Q: What surface of the target does the binder cover?

A: A mostly helical face of an HTH luxR-type domain-containing protein from Actinomycetota, where arginines lie among acidic and hydrophobic side chains. The binder is an antibody Fv. All structures and binding outcomes here are computer predictions, not laboratory measurements.

Q: The target sequence is: MLERGVPHPTSSQRQQEIRKAFDALTPRQREICALISEGLINEEIANQLTVEPASVKRAVTRILATLGLRNRTQIAIGWFKAGM

The starting binder is: VH: EVQLQESGPSLVKPSQTLSLTCSVTGDSITSYSISWIRKFPGNKLEYMGYIAIDGAIYYHPSLKSRISITRDTSKNQHYLQLSSVTTEDTATYYCANGDLEYWGEGTLVTVSA VL: DIVLTQSPATLSVTPGDSVSLSCRASQSVKDDLHWYQQKSHESPRLLIKYASELHSGIPSRFSGSGSGTDFTLSINSVETEDFGMYFCQQSYSQTPTFGGGTKLEIK

Predicted structure:
Amino acid sequence: MLERGVPHPTSSQRQQEIRKAFDALTPRQREICALISEGLINEEIANQLTVEPASVKRAVTRILATLGLRNRTQIAIGWFKAGM
Amino acid sequence: EVQLQESGPSLVKPSQTLSLTCSVTGDSITSYSISWIRKFPGNKLEYMGYIAIDGAIYYHPSLKSRISITRDTSKNQHYLQLSSVTTEDTATYYCANGDLEYWGEGTLVTVSA
Amino acid sequence: DIVLTQSPATLSVTPGDSVSLSCRASQSVKDDLHWYQQKSHESPRLLIKYASELHSGIPSRFSGSGSGTDFTLSINSVETEDFGMYFCQQSYSQTPTFGGGTKLEIK
């Protein structure tokens, strides 16, 4: 079955939409997203940022809520899709 | 334990550029995120900007045209430049870590003719 | 920017008194509200993070409560080293902001 007559967003348009979502985060929250997409766990992030692991956990929860995501894997996927 | 120390001139003339250095020392530092904050006479605190571990930068919108935050990761030093200063830029300038948990001692900068 | 309004501006107390300091945000900051102490000639010292979490090394006589727009810092049995300025700070928005401060002074 052929699809026709219905335009789909381009990959550039999708990338821009995802990037706008990350731009709604605070600078610290975006920094944590970058570390998540490098594969770091909360304790490793806390060590690099010189903060308590509980602070990272709270930040990840807030990031997920702001982005409307369910888990940190989706943060990493979104980060790469945004071209960050 | 991480320690932060601001340094730079204590007196700057109007229209010049204020330049400050934040030196970071401590255990296991390969790179470090830094916030800059200033405290005006009268106890008003203003967040100025942030540089992340990967070098990403945020500036307070009111300062964006005049502020520059840079770093030299090989020296663990961060730099603040504020151009076109006026007497209203007289303040104590602090550097702090990204979550504002550890602050430097602060340095008073007076802008006066 | 989110405006944080602290009250009272000055609070005069005797050591041993218990006190509460108020911080009101112009819009909800959820739990992203932090409390600092700053004594004369010192840098700010983090006391409470995320409205109610006592920072490591801070005496248990300090506590925080509230969420959304109304926050309280409480000091149970003020000690002489507690006199100084207290600031709230929000980290909810992209631009962190500070309250105007409350001066805690000896009566």
């Amino acid at each position: 079955m052929l699809e026709r007559g219905v335009p789909h967003p381009t990959s550039s348009q999708r990338q821009q939409e995802i990037r706008k979502a990350f731009d709604a985060l605070t600078p610290r929250q975006r920094e944590i997203c970058a570390l998540i997409s490098e594969g770091l766990i909360n304790e490793e992030i806390a060590n690099q940022l010189t903060v308590e692991p509980a602070s990272v956990k709270r930040a990840v929860t807030r990031i997920l809520a702001t982005l409307g995501l369910r888990n940190r894997t989706q943060i990493a996927i979104g980060w790469f899709k945004a071209g960050m | 334990e991480v320690q932060l120390q601001e340094s730079g001139p204590s007196l700057v003339k109007p229209s010049q550029t204020l330049s400050l250095t934040c030196s970071v020392t401590g255990d296991s530092i390969t790179s470090y995120s830094i916030s800059w904050i200033r405290k005006f006479p009268g106890n008003k605190l203003e967040y100025m900007g942030y540089i992340a571990i990967d070098g990403a930068i945020y500036y307070h919108p009111s300062l964006k045209s005049r502020i520059s935050i840079t770093r030299d990761t090989s020296k663990n030093q961060h730099y603040l430049q504020l151009s076109s200063v006026t007497t209203e830029d007289t303040a104590t300038y602090y550097c702090a870590n990204g979550d504002l948990e550890y602050w430097g001692e602060g340095t008073l900068v007076t802008v006066s003719a | 920017d989110i405006v944080l309004t602290q009250s009272p501006a000055t609070l005069s107390v005797t050591p041993g008194d218990s006190v509460s300091l108020s911080c009101r945000a112009s819009q909800s900051v959820k739990d992203d509200l932090h409390w600092y102490q700053q004594k004369s000639h010192e840098s700010p010292r983090l006391l409470i993070k995320y409205a109610s979490e006592l920072h490591s090394g801070i005496p248990s006589r300090f506590s925080g409560s509230g969420s959304g727009t109304d926050f309280t810092l409480s000091i149970n049995s003020v000690e002489t080293e507690d006199f100084g300025m207290y600031f709230c700070q929000q980290s909810y928005s992209q631009t962190p902001t500070f309250g105007g401060g409350t001066k805690l002074e000896i009566k």

How do they meet?

A: Numbering is sequential along each chain. Binder residues carry HC or LC for heavy or light chain, and unprefixed residues are the target's. The HC loops cover P27, R28, E31 and the stretch from Q48 to V51, while acidic LC residues face R58 and R62. This design is the initial running best.

Q: Would LC S91→D hurt how this binder sticks to the target?

A: Yes, it's predicted to hurt badly. LC S91, in CDR-L3, only grazes T26, and with aspartate the model cannot place the binder reliably. So faint a contact doesn't explain the drop.

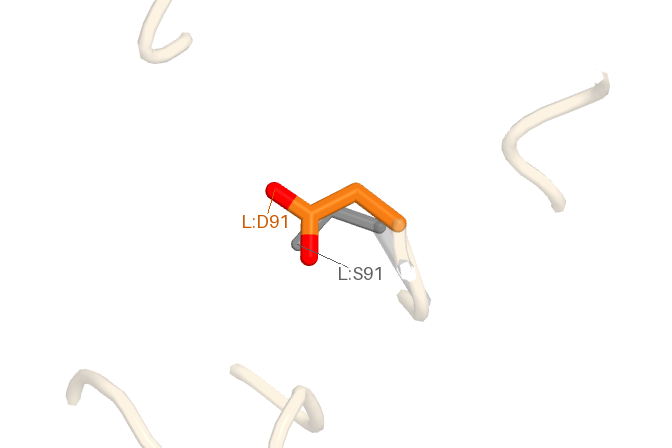
LC S91→D, with the old side chain gray and the new one orange; target residues, blue in these close-ups, are too distant to appear here. Each close-up shows one of several predicted models, with close polar atoms joined by dashes; the text counts only contacts that most of the models share.

Q: Is HC Y58→K/HC D99→S/HC E101→L/LC D32→I better, worse or the same as the running best?

A: Far worse, by prediction, with no dependable pose. HC Y58 rests on P27, HC D99 and HC E101 lie against V51, and salt bridges join HC D99 to R28 and LC D32 to R62. Removing acids from an arginine-rich interface is plausibly costly, but no mutation can be singled out.

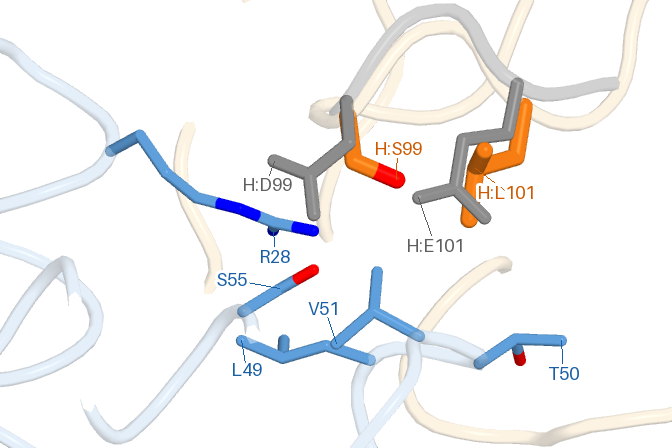
HC D99→S/HC E101→L laid onto the earlier pose, with R28, L49, T50, V51 and S55.

Q: I'm worried HC E101→S might wreck binding. Should I be?

A: Yes, binding is predicted to worsen. The CDR-H3 glutamate leans on V51, and with serine the placement becomes uncertain. The shorter side chain may not reach that valine.

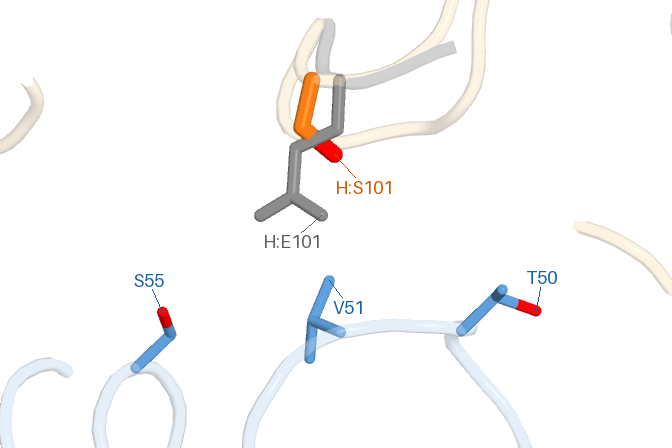
HC E101→S near T50, V51 and S55.

Q: Would HC S33→L/HC Y50→F/HC I53→P/LC S56→T hurt?

A: Yes, the predicted loss is large, and no clear pose emerges. HC S33 hydrogen-bonds to R28, HC Y50 to R28 and E31, and the HC I53 backbone to E31; LC S56 merely brushes E52. Leucine and phenylalanine lack hydroxyls, and proline has no backbone NH, so the set probably dismantles this polar network.

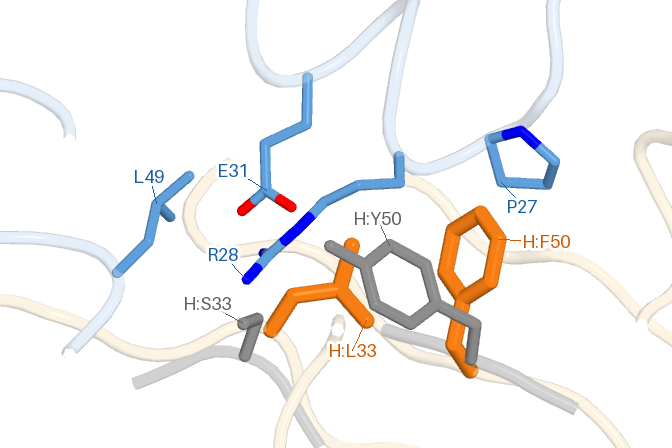
HC Y50→F/HC S33→L laid onto the earlier pose, with P27, R28, E31 and L49.

Q: How does LC S91→K compare with the running best?

A: It is computed to be far worse. The serine's faint touch on T26 gives way to an unsettled complex. Both charges have now fared badly here in the starting design, perhaps because either is awkward to accommodate, though the contacts don't show why.

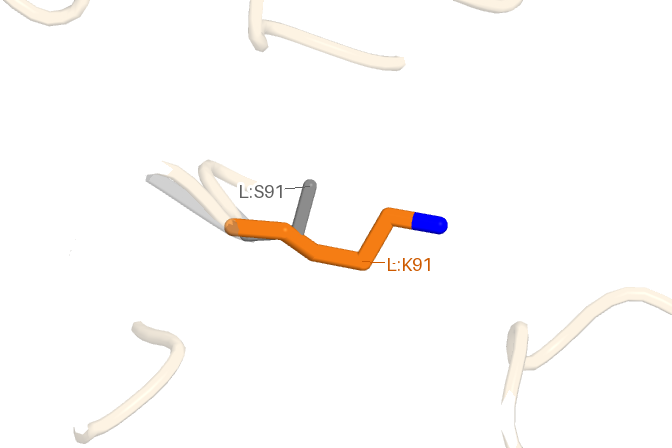
LC S91→K, with no target residue close enough to be drawn.

Q: Should I worry about HC N97→L?

A: Yes, predicted binding falls sharply. This CDR-H3 asparagine only skims L49 and T50, yet the leucine variant has no trustworthy pose. The polar amide might help shape the loop.

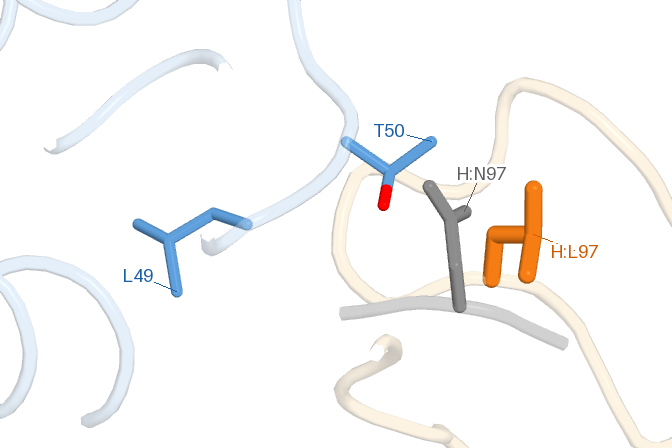
HC N97→L beside L49 and T50.

Q: Would HC D54→T/LC K30→L/LC E53→T/LC T95→P weaken the hold?

A: Yes, greatly, according to the model, which settles on no arrangement. LC K30 lies against R62 and LC E53 forms a salt bridge with R58, whereas HC D54 hardly meets A34 and LC T95 has no steady partner. Lost arginine contacts or a proline stiffening CDR-L3 could be responsible.

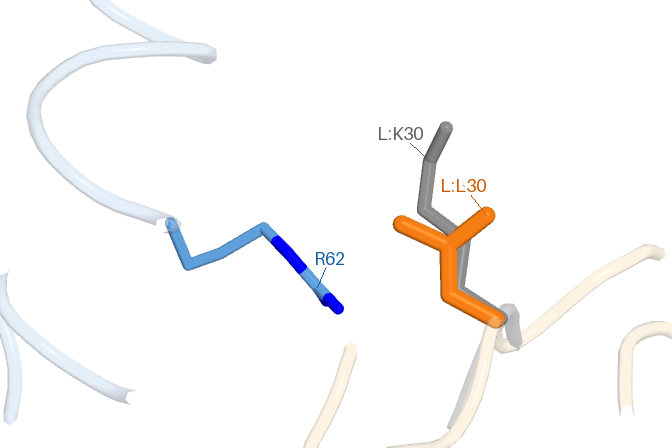
LC K30→L laid onto the earlier pose, next to R62.

Q: Is HC I29→H better, worse or the same?

A: Better, in the prediction, and it becomes the running best. The CDR-H1 isoleucine has no lasting target contact, while histidine hydrogen-bonds to the N47 backbone. HC I53 also gains L35, the LC S56 backbone bonds to E52, and HC V2 replaces HC Y32 against T50. The polar ring seems to add an anchor, though those shifts may contribute.

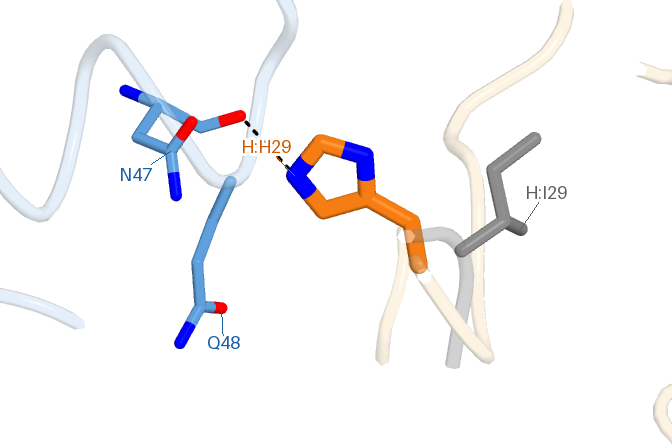
HC I29→H beside N47 and Q48.

Q: Is LC D32→W a cause for concern?

A: Yes, this candidate is predicted to bind far worse, with no reliable placement. The CDR-L1 aspartate forms a salt bridge with R62, which neutral tryptophan cannot do. The earlier set with isoleucine here also fared badly, consistent with R62 favoring an acid.

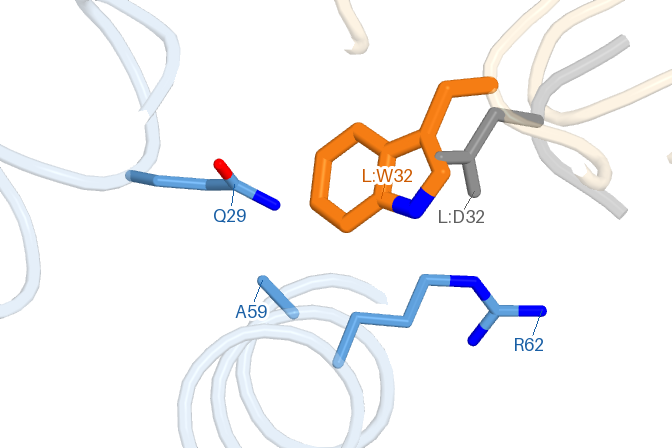
LC D32→W near Q29, A59 and R62.

Q: Would HC G98→F hurt?

A: No, likely no real effect on predicted binding, so it is not kept. The CDR-H3 glycine scarcely reaches R28. Phenylalanine nestles against R28, E31, I32, L49 and V51, and its backbone bonds to R28. However, HC S33 switches from R28 to E31, HC Y50 loses its R28 bond as HC Y47 gains one, and HC I53 leaves L35. The gains and losses appear to cancel.

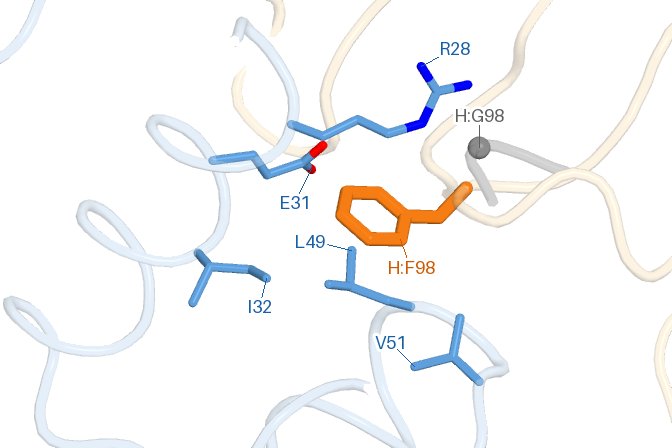
HC G98→F among R28, E31, I32, L49 and V51.

Q: Where does HC H29→I/HC A56→L/LC H55→Q/LC Q94→S stand against the running best?

A: Far below it in the prediction, and without a convincing pose. The set removes the histidine that bonds to N47 and shortens LC Q94, which bonds to the backbone of D23, A24 and L25. HC A56 has no steady contact and LC H55 only grazes E52, so the lost hydrogen bonds are the likelier cause.

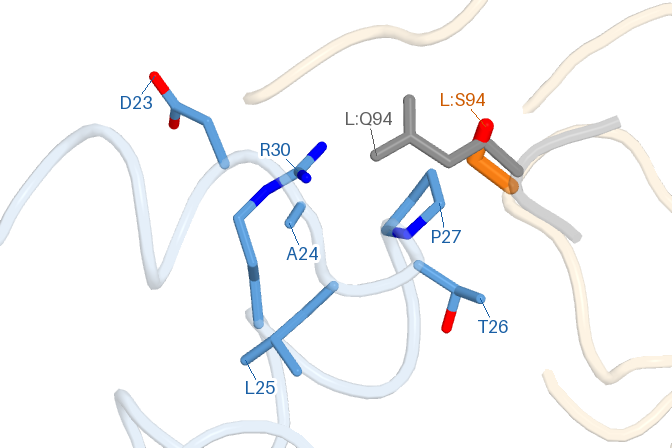
LC Q94→S laid onto the earlier pose, near D23, A24, L25 and T26.

Q: I'm worried about LC E53→Q. Should I be?

A: No, it seems to leave predicted binding alone, and the running best stays. In that design, this CDR-L2 glutamate sits near the like-charged E52. Glutamine avoids the repulsion but only brushes R58, and cannot form a salt bridge with it.

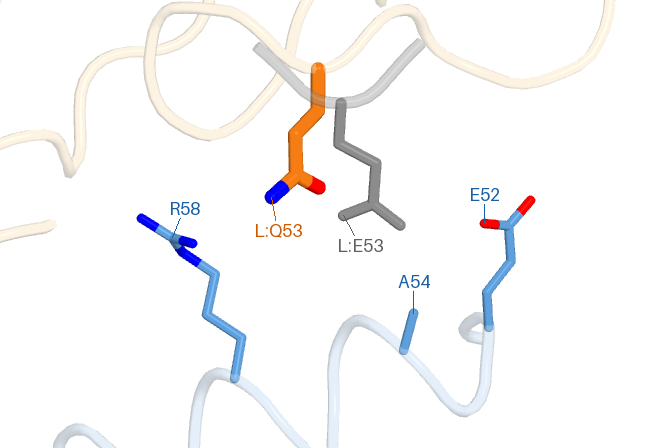
LC E53→Q near E52, A54 and R58.

Q: Would LC S93→R hurt?

A: No, it should help a great deal, by prediction, and it becomes the running best. The CDR-L3 serine only skims T26, whereas arginine lies against T66 and hydrogen-bonds to it. Its length probably brings a new partner within reach. HC S33 also bonds to E31 and HC Y50 settles against R28, although some HC contacts with T50 and V51 go and HC D54 nears the like-charged E38.

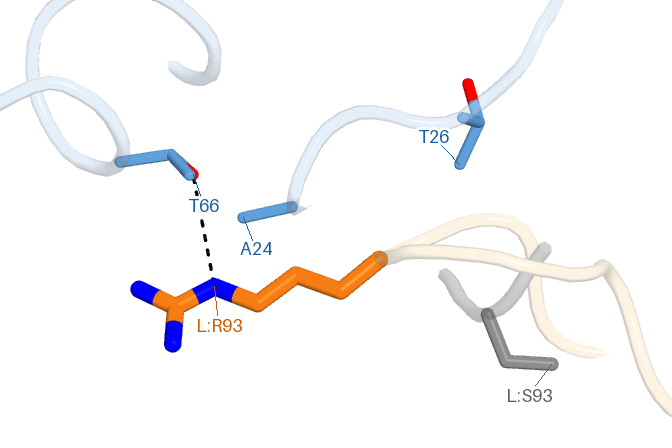
LC S93→R with A24, T26 and T66.

Q: Is HC I53→N/HC D99→L/LC D31→E/LC Y92→S better, worse or the same?

A: The model makes it far worse and leaves its position unresolved. HC I53 covers L35, Q48 and L49, HC D99 pairs with R28, and LC D31 with R62. LC Y92 rests on R62 while its backbone bonds to Q29. The set gives up hydrophobic bulk and an acid together, and either could matter.

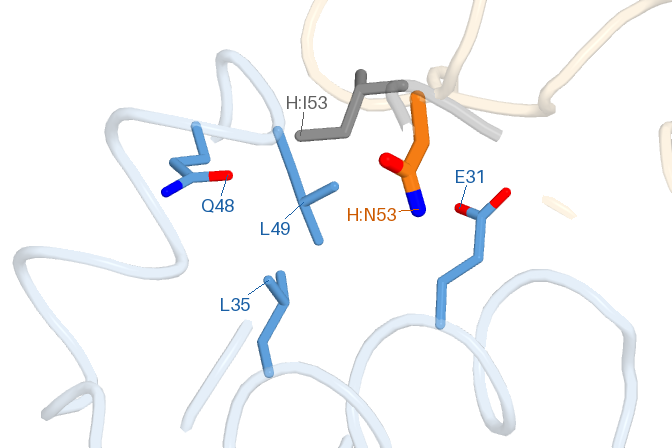
HC I53→N near E31, L35, Q48 and L49.

Q: Might HC D54→T/HC A56→L/HC Y58→S/LC S91→D wreck binding?

A: No, it is expected to enhance it, and the whole set joins the running best. In CDR-H2, HC T54 sheds the charge near E38 and rests on L35. HC L56 reaches R30 and W79, where alanine had no steady contact. HC S58 keeps the tyrosine's P27 contact and adds a hydrogen bond to R30. LC P96 also meets P27, while LC D91, like the serine, just grazes T26 and Q29.

The reshaped CDR-H2 plausibly explains the gain, but no mutation earns individual credit. HC D54→T and HC A56→L each appeared in an earlier losing set, and LC S91→D lost alone, so context seems to matter.

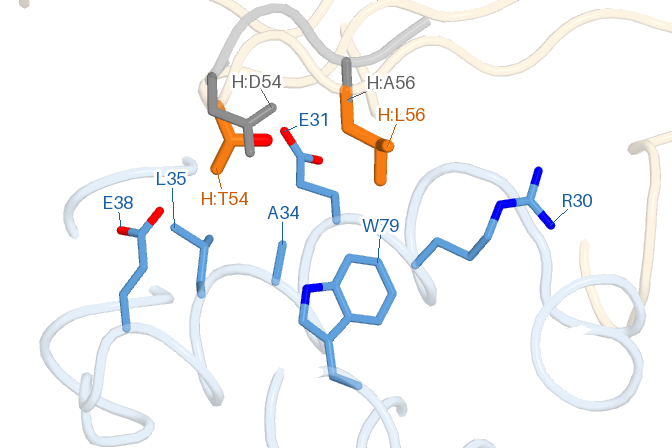
HC D54→T/HC A56→L with R30, L35, E38 and W79.

Q: Would LC D31→E hurt?

A: No, the prediction is about the same, and the aspartate stays. It forms salt bridges with both R58 and R62, while the longer glutamate holds only R62. Keeping an acid beside R62 may be enough.

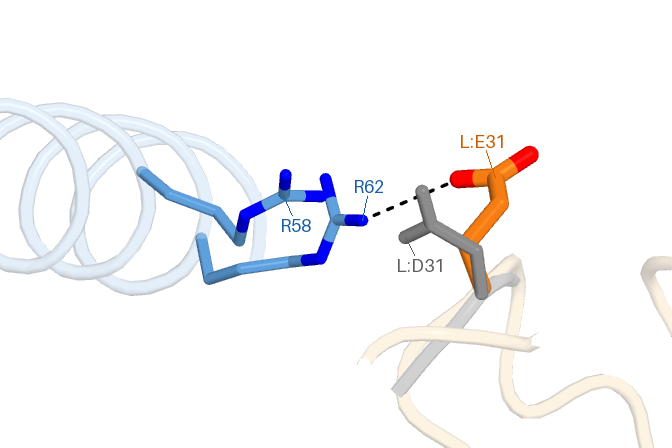
LC D31→E beside R58 and R62.

Q: How does HC T54→L/HC S58→Y/LC D91→S/LC R93→S compare with the running best?

A: It is predicted to be far worse, and it docks differently. HC position 54 trades L35 for A21, L67 and L69, including a backbone bond with L67. The other mutated residues have no steady contacts, so the bonds from HC S58 to R30 and LC R93 to T66 disappear. The new hydrophobic patch apparently does not compensate.

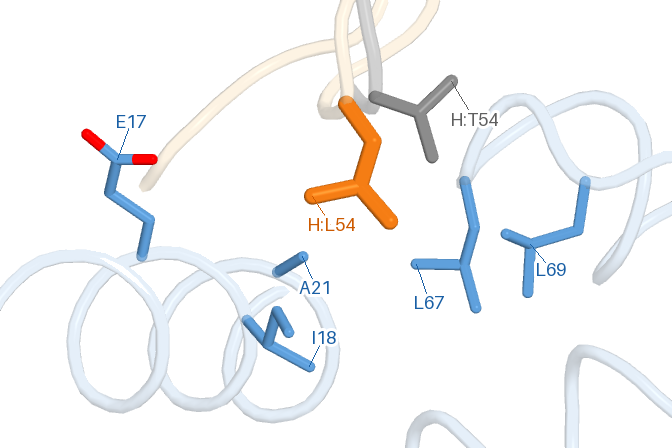
HC T54→L, with the old binder laid onto the new pose, near A21, L67 and L69.

Q: Which design is best overall?

A: The one carrying HC I29→H/HC D54→T/HC A56→L/HC Y58→S/LC S91→D/LC S93→R. It is predicted to bind far better than the start, with a confidently modelled interface.

Its sequence is: VH: EVQLQESGPSLVKPSQTLSLTCSVTGDSHTSYSISWIRKFPGNKLEYMGYIAITGLISYHPSLKSRISITRDTSKNQHYLQLSSVTTEDTATYYCANGDLEYWGEGTLVTVSA VL: DIVLTQSPATLSVTPGDSVSLSCRASQSVKDDLHWYQQKSHESPRLLIKYASELHSGIPSRFSGSGSGTDFTLSINSVETEDFGMYFCQQDYRQTPTFGGGTKLEIK

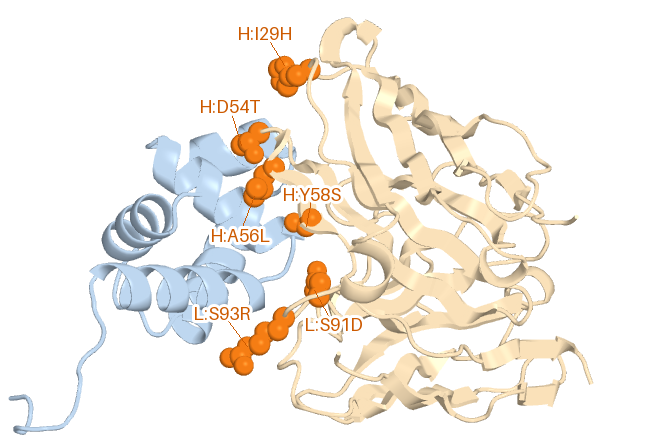
The whole final complex, with the target pale blue, the binder pale orange and side chains that differ from the start as orange spheres.

Q: What does this target want from a binder?

A: The predictions favor acids facing R58 and R62, especially LC D32 and either aspartate or glutamate at LC 31. LC E53 also pairs with R58, though glutamine was tolerated there. Around R28 and E31 they favor hydrogen-bonding partners: the hydroxyls of HC S33 and HC Y50, and the backbone of HC I53.

CDR-H2 does well with hydrophobic HC I53 against L35 and L49, uncharged HC T54 on L35, HC L56 against R30 and W79, and a small hydroxyl at HC 58 for R30, although the last three are supported only as a group. In CDR-L3, a long arginine at LC 93 reaching T66 gives the largest predicted gain from a single mutation, alongside LC Y92 on R62 and LC Q94 at A24. Histidine at HC 29 also helps, though its N47 bond is not among the final design's contacts.

The predictions argue against replacing LC D32 with a bulky neutral residue, stripping the polar groups around E31, or assuming that lightly touching residues such as HC N97 and LC S91 are free to change. Extra packing, as with HC G98→F, need not help when it displaces existing contacts.